Scientist: What surface does this minibinder cover on its target, a carboxypeptidase-like regulatory domain-containing protein from Cystobacterineae?

The target sequence is MTMMMVSLPGSAWAQAALNGQVRFSDGSIAAGVTVHARVLSSSTVYRTTADAAGMYSLQFIPGTYSVGVDLALPSFTGSQTLVSSLPISTPTTLNLTAQDILLNGRVVNSSGQPVANVRLQGSMSRVNGWNYLSPLSGADGRFQVRMIPGIYSSMQLEPYNPAYLMAPLPDQTFSASLSREYVMADNNE

The starting binder is MSAKDMTKKQKKKRRKELYKEFKPVNKKIDEQVAKMPPFSDNKLLNELFAKMKDILNQLAPLL

The predicted pose of the binder on its target:
């Protein structure tokens, strides 16, 4: 019995591969994050999910790619390009660090008391990424959300308590991790 | 008519109209985000974000 009865695949096109580890910007392992590679000359996108160790492997046709990550975490969903142009013709190792920051928020009323169950919503969209935020304040009025740096618009506080008014917020640039307090207005109408 | 020229009753009526626009747009954003669109296919999400921004800009002076 010989394996010579099985021809090797035609190998005129070399297997391009992209392998590595994904981390968040704080150095923690980004398990379960999707890695994508997009062909620059088309709309073709290859995707894979990083494992529990943050390891990923993509195999595709040789070409020039943009490479990034897609995040579906509690209270935020987003996608970002991390490498805008990468020629890949042979197996390549690329470790990725997501560009993310933390917002530590606290929601209070006009008396400074914590307000639970208020949703901060906001969106960022640009040519190389988008992010939608929707964290909900806890019993202590606090929330923490991981977010992609950028200019956020459509910002608002949506209370689930009718004692408070929904509050549109101005656009904001988030460029580094920060803490922020939000004040709800009473609904006296 | 600008918001500074409106009575409290006129503002309340206008807020109710804008909340009626807000709710379905907010729901569509949530539905679209749940699909996890790739960044190359996010045109609908961008349109919804822009519409939400417009609604919120109209609401802000009425509050």
């Amino acid at each position: 019995m010989t394996m010579m009865m099985v021809s090797l695949p035609g190998s005129a096109w070399a297997q391009a591969a992209l392998n590595g580890q994904v981390r968040f910007s704080d150095g923690s392992i980004a398990a379960g994050v999707t890695v994508h590679a997009r062909v620059l000359s088309s709309s073709t996108v290859y995707r894979t999910t990083a494992d529990a160790a943050g390891m990923y492997s993509l195999q595709f046709i040789p070409g020039t790619y943009s490479v990034g990550v897609d995040l579906a975490l509690p209270s935020f969903t987003g996608s970002q390009t991390l490498v805008s142009s990468l020629p890949i013709s042979t197996p390549t190792t690329l470790n990725l660090t997501a560009q993310d920051i933390l917002l530590n928020g606290r929601v209070v009323n006009s008396s400074g008391q914590p307000v639970a169950n208020v949703r901060l919503q906001g969106s960022m969209s640009r040519v190389n990424g988008w992010n939608y935020l929707s964290p909900l304040s806890g019993a202590d009025g606090r929330f923490q959300v991981r977010m992609i740096p950028g200019i956020y618009s459509s910002m608002q506080l949506e209370p689930y308590n009718p004692a408070y008014l929904m509050a549109p917020l101005p656009d904001q640039t988030f460029s580094a991790s920060l803490s922020r307090e939000y004040v709800m207005a009473d609904n006296n109408e | 008519m600008s918001a500074k020229d409106m009575t409290k009753k006129q503002k309340k009526k206008r807020r109710k109209e804008l909340y009626k626009e807000f709710k379905p747009v907010n729901k569509k954003i949530d539905e679209q985000v749940a699909k996890m669109p790739p960044f190359s296919d996010n045109k609908l999400l961008n349109e919804l974000f822009a519409k939400m921004k417009d609604i919120l800009n109209q609401l802000a002076p009425l509050l």

Colleague: It covers a face made of strands and neighboring loops. The binder's two helices lie across target residues including Y132, S154, Q156, M166 and P168, while its connecting loop reaches the target's H36, R38 and R47. All structures and effects here come from comparing computed models, and none is measured. Each trial is judged against the parent, meaning the best design so far.

Scientist: What happens with I29V and F39V together?

Colleague: The pair is predicted to be tolerated, with no real change, so the parent stays. In the binder's first helix, V29 rests on target Y132 as I29 does. In the loop, V39 gives up the phenyl ring's contacts with target H36 and R38 but makes a backbone hydrogen bond to target W130, and binder P37 meets target R47. The gains may offset the losses.

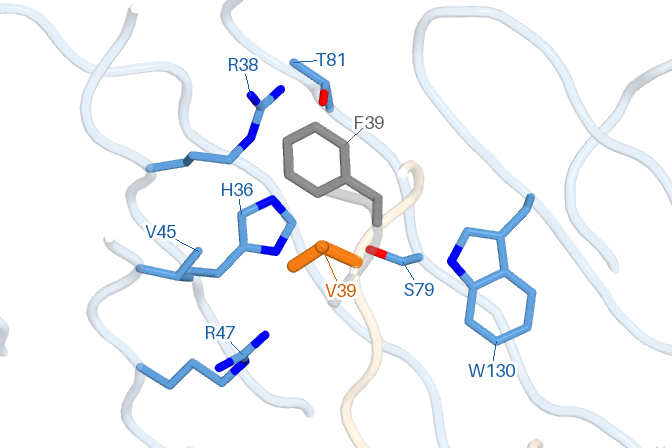
F39V near target H36, R38 and W130, with the old side chain gray, the new one orange and target residues blue. Dashes in these pictures mark polar contacts in a single prediction; only those that persist from model to model count as bonds in the text.

Scientist: And Y19W, in the first helix?

Colleague: It is expected to hurt, and is set aside. Tyrosine and the larger tryptophan both lie against target M166, so the contacts don't explain the drop.

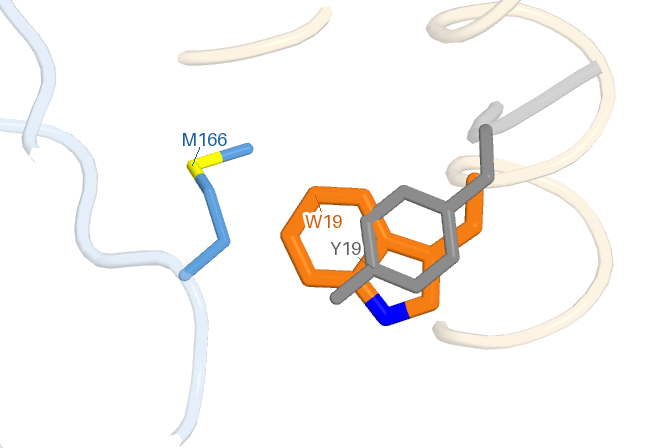
Y19W beside target M166.

Scientist: What about a trial combining F22N, P38K and L45F?

Colleague: The modelled interaction gets weaker, and the binder has no reliable placement. In the parent, F22 in the first helix covers target Q156, E158 and M166, loop residue P38 leans on target R47, and L45 in the second helix has no consistent partner. Losing an aromatic face or bringing lysine near arginine could be costly, but the effects can't be separated.

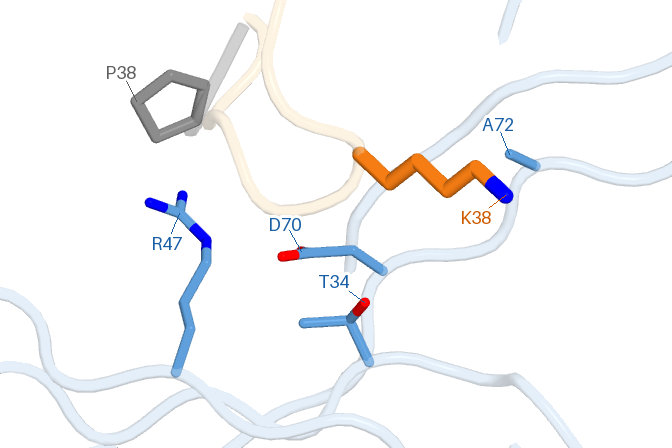
P38K near target R47 and D70, with the variant laid onto the parent's pose.

Scientist: How do F22Y, F39P and L56K fare?

Colleague: They are computed to be unfavorable, again with an uncertain pose. Besides altering the binder's rings at 22 and 39, they put a charge in place of L56, which lies in the second helix against target S154, Q156 and P168. Burying lysine there could be a problem, though any of the substitutions might be responsible.

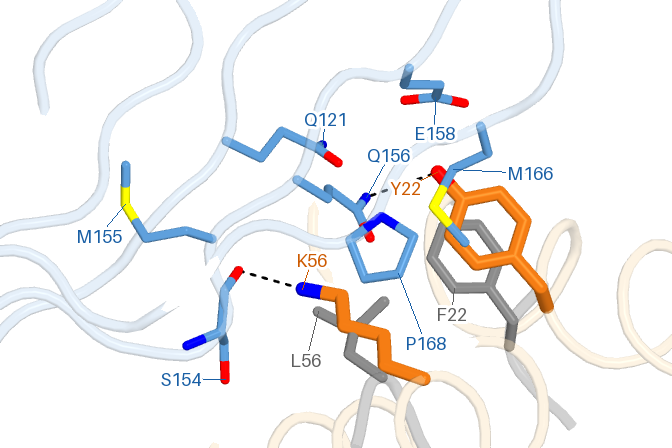
L56K and F22Y with target S154, Q156, E158, M166 and P168.

Scientist: And L56V alone?

Colleague: It is predicted to diminish binding, and the model can't settle on a pose, so the starting design remains the parent. Valine is hydrophobic too, but shorter and less suited to a helix. I infer that leucine's shape matters for fitting against target S154, Q156 and P168.

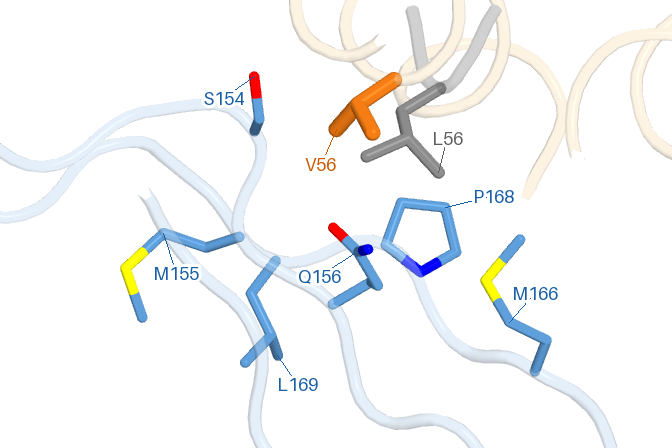
L56V near target S154, Q156 and P168.

Scientist: What do K12L and F22W do?

Colleague: They are predicted to boost binding, and both pass into the new parent. In the first helix, W22 keeps the contacts with target Q156, E158 and M166 and adds a hydrogen bond to Q156. Indole offers both a broad face and an NH donor, which may suit this partly polar patch. Binder position 12 only grazes target E189 either way, and binder R15 loses its salt bridge to E189. W22 is the likelier contributor, but it isn't isolated here.

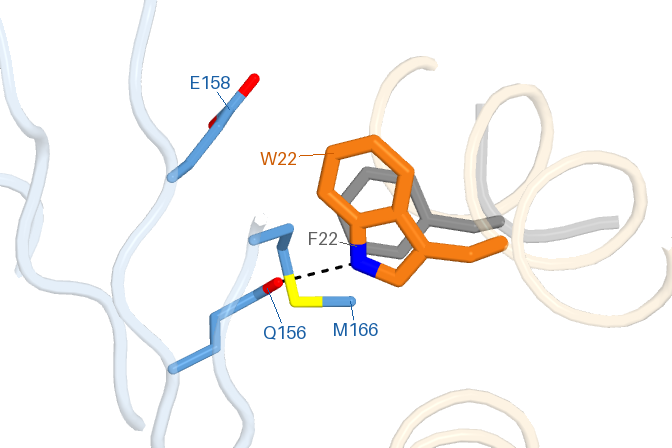
F22W with target Q156, E158 and M166.

Scientist: From that parent, what about W22N with M52L?

Colleague: That is expected to hurt, so neither is kept. Binder N22 still hydrogen-bonds to target Q156 but lacks the ring's packing. In the second helix, L52 sits more firmly on target S154 than M52 does, while binder N26 loses its hydrogen bond to target Q121. A hydrogen bond alone seems insufficient at 22, though M52L may share the cost.

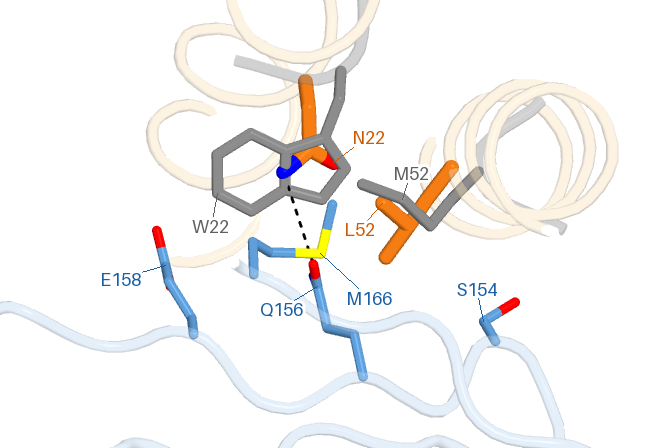
W22N and M52L near target S154, Q156, E158 and M166.

Scientist: What is the effect of K53Y and L63K?

Colleague: They are predicted to be severely damaging, with no dependable pose. The parent's K53, in the second helix, touches target S153 and forms a salt bridge with target D171, which tyrosine cannot do. Lysine at the binder's tip also replaces a leucine that rests on target P168. Either change could matter.

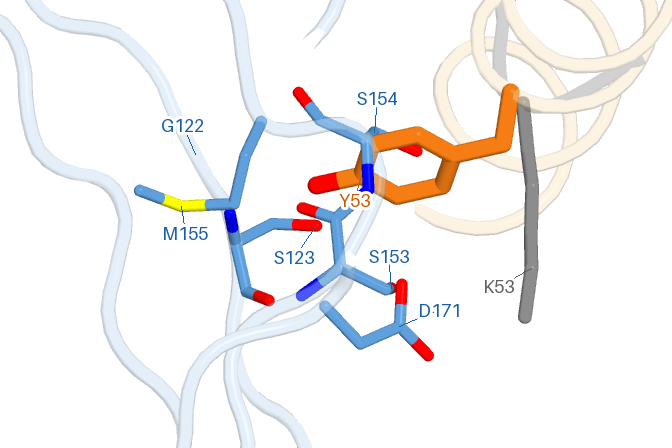
K53Y near target S153, S154 and D171, with the variant laid onto the parent's pose.

Scientist: And R15Y, in the first helix?

Colleague: The modelled interaction gets stronger, and this becomes the parent. Binder R15 by now only brushes target L165 and E189. Tyrosine settles against L165 and hydrogen-bonds to the backbone of target M166, so a ring with a polar tip appears to suit this loop. The binder's far end shifts too, with L59 reaching target M166 and L63 moving from target P168 to A167.

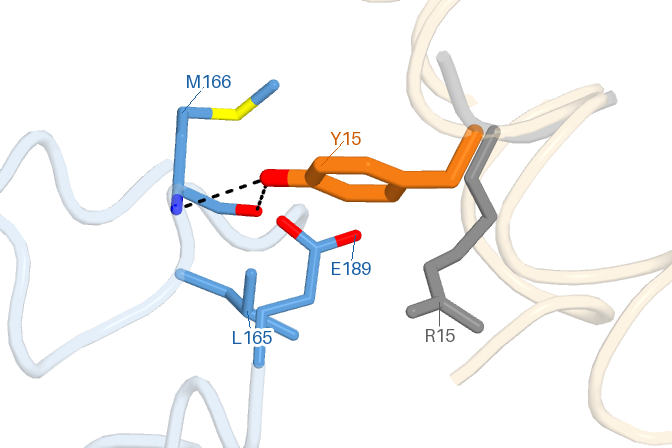
R15Y with target L165, M166 and E189.

Scientist: How does Y19W behave on this parent?

Colleague: It is computed to be strongly unfavorable, and is dropped. Binder W19 hardly reaches target M166, where Y19 makes firm contact. Binder L56 picks up M166, and L63 slips from target A167 back to P168. The bigger ring may alter how the helices sit in this background.

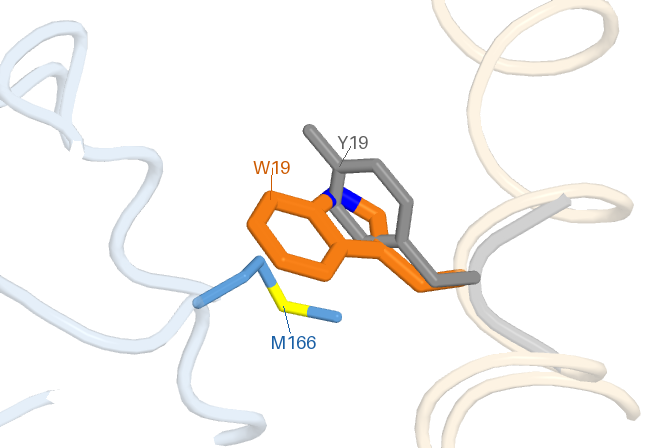
Y19W alongside target M166.

Scientist: What about M36S, in the loop?

Colleague: It is predicted to be tolerated, with little change, and the parent stays. Binder M36 lies against target W130, whereas the small, polar serine has no lasting contact. That methionine contact appears dispensable.

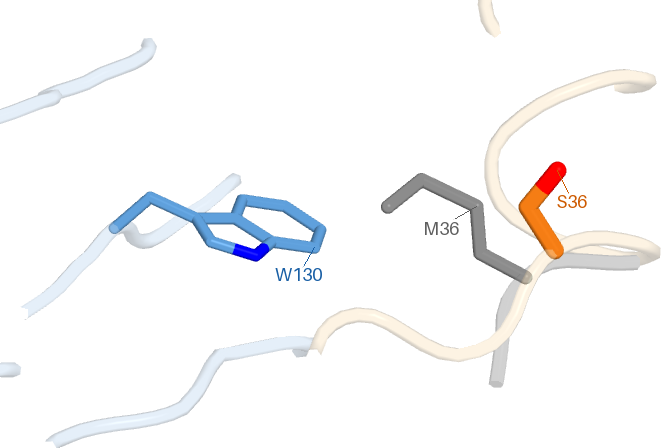
M36S beside target W130.

Scientist: And Y19W together with M36S?

Colleague: The modelled interaction gets much weaker, so the pair is not kept. Binder W19 does rest on target M166 this time, S36 loses target W130, and binder F39 gains target S79. The contacts don't account for so large a drop, but the separate trials point toward W19.

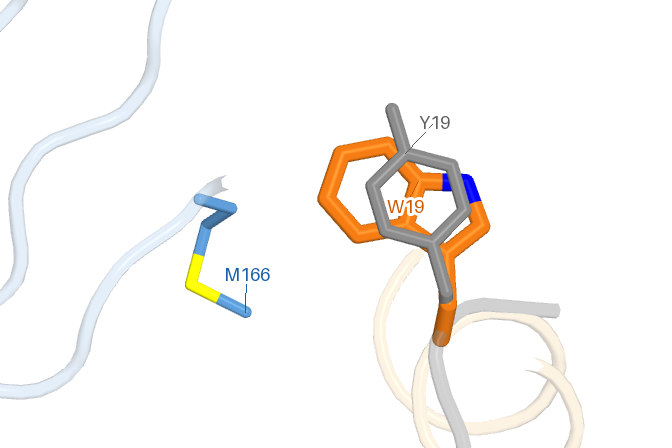
Y19W near target M166, in the variant also carrying M36S.

Scientist: What if Y19W comes with W22F?

Colleague: That is expected to hurt a great deal. Binder W19 retains target M166, but F22 loses the hydrogen bond to target Q156 and the contact with target E158. Binder Y15 also trades packing on target L165 for M166. Since Y19W alone is costly on this parent, W22F's share is unclear.

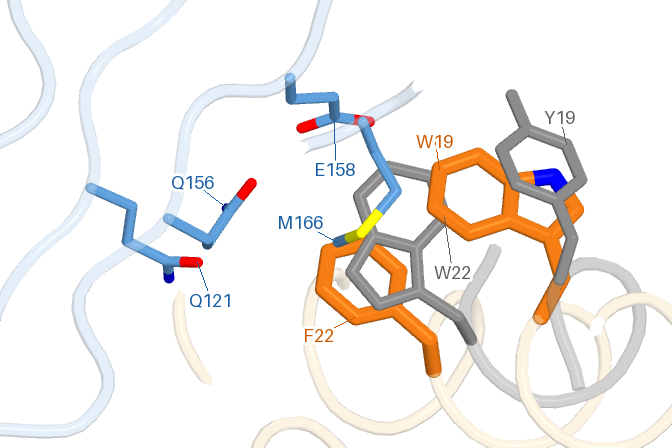
W22F and Y19W with target Q156, E158 and M166.

Scientist: How about W22F with K43P?

Colleague: This is predicted to diminish binding, and the parent is unchanged. Binder F22 covers target Q156, E158 and M166 but cannot hydrogen-bond through its ring, and binder N26 also loses a bond to Q156. Position 43, early in the second helix, has no regular target contact as lysine or proline. The result fits a preference for tryptophan at 22 without proving it.

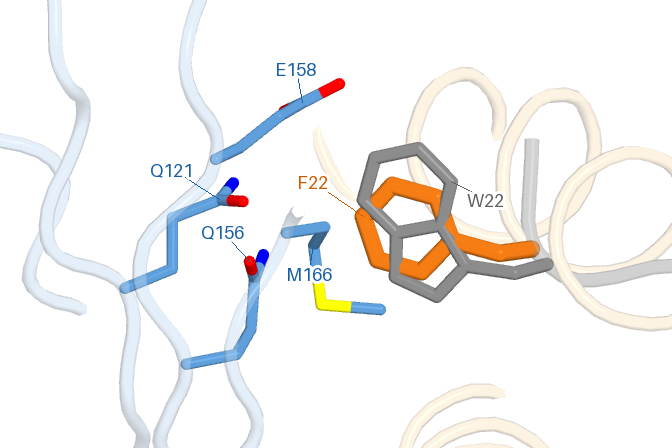
W22F near target Q121, Q156, E158 and M166.

Scientist: And Y19W, M36S and K43P all at once?

Colleague: The combination is predicted to be advantageous, and all three enter the parent. Binder W19 lies on target M166, S36 skims target W130, and P43 has no stable partner. Binder N26 loses its bond to target Q156, but loop residue P38 gains contacts with target T77 and G78 and a backbone-to-backbone hydrogen bond with W130.

Only K43P separates this from the poorly performing Y19W and M36S pair, so proline makes the difference in this background. Its restricted backbone may help seat the nearby loop. Whether the other two substitutions add anything is unresolved.

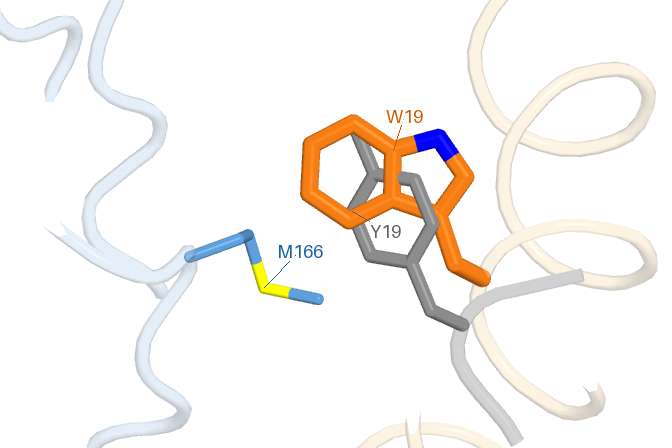
Y19W next to target M166, in the variant also carrying M36S and K43P.

Scientist: What does W22D do to that parent?

Colleague: It is predicted to be highly damaging, and is not kept. Binder D22 still hydrogen-bonds to target Q156, but the ring's packing is gone and a negative charge sits close to target E158, probably repelling it. Binder W19 gains contacts, including a hydrogen bond to E158, while P38 loses its backbone bond with target W130.

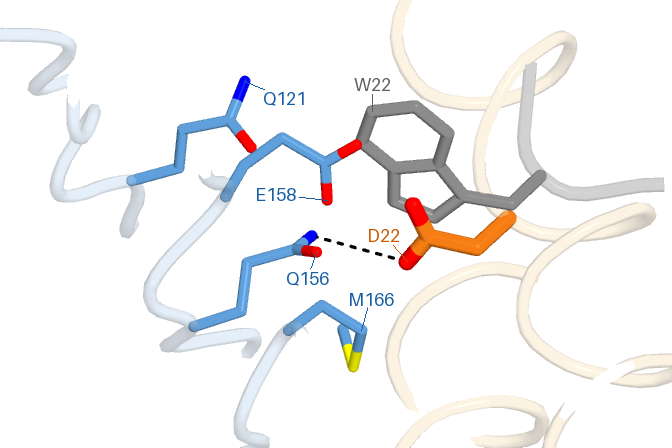
W22D with target Q156, E158 and M166.

Scientist: Which design comes out best overall?

Colleague: The one carrying K12L, R15Y, Y19W, F22W, M36S and K43P. Its modelled interaction is far stronger than the starting design's, and its pose is predicted with confidence.

Its sequence is MSAKDMTKKQKLKRYKELWKEWKPVNKKIDEQVAKSPPFSDNPLLNELFAKMKDILNQLAPLL

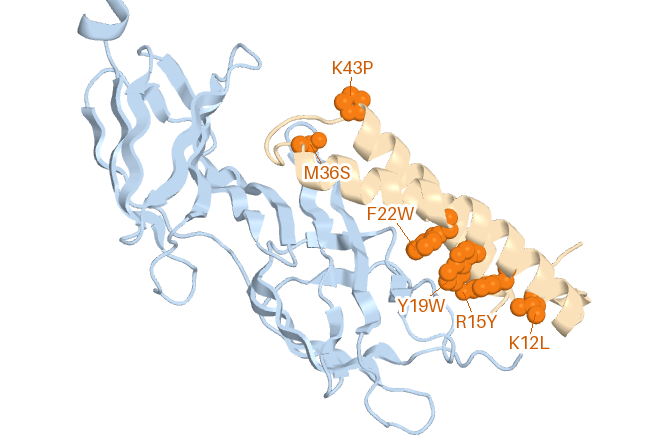
The whole final complex, with the target pale blue, the binder pale orange and side chains that differ from the start as orange spheres.

Scientist: So what does this target want from a binder?

Colleague: In the first helix, the predictions favor aromatic residues that can also hydrogen-bond: Y15 against target L165 and the M166 backbone, and W22 across target Q156, E158 and M166. Further along, binder N26 and D30 supply polar partners for target Q121, R119 and Y132.

In the second helix, they favor keeping F49 on target S123 and Y132, a positive K53 by target D171, and leucines at 56, 59 and 63 along the target's M166 to P168 stretch, although only L56 is probed alone. The binder's loop fits around target W130, apparently helped by P43, while positions 29, 36 and 39 accept smaller side chains in the variants tried.

The predictions argue against small polar or, especially, acidic residues at binder position 22, and against shortening L56. They also argue against W19 on its own, since it appears in an improved design only alongside S36 and P43.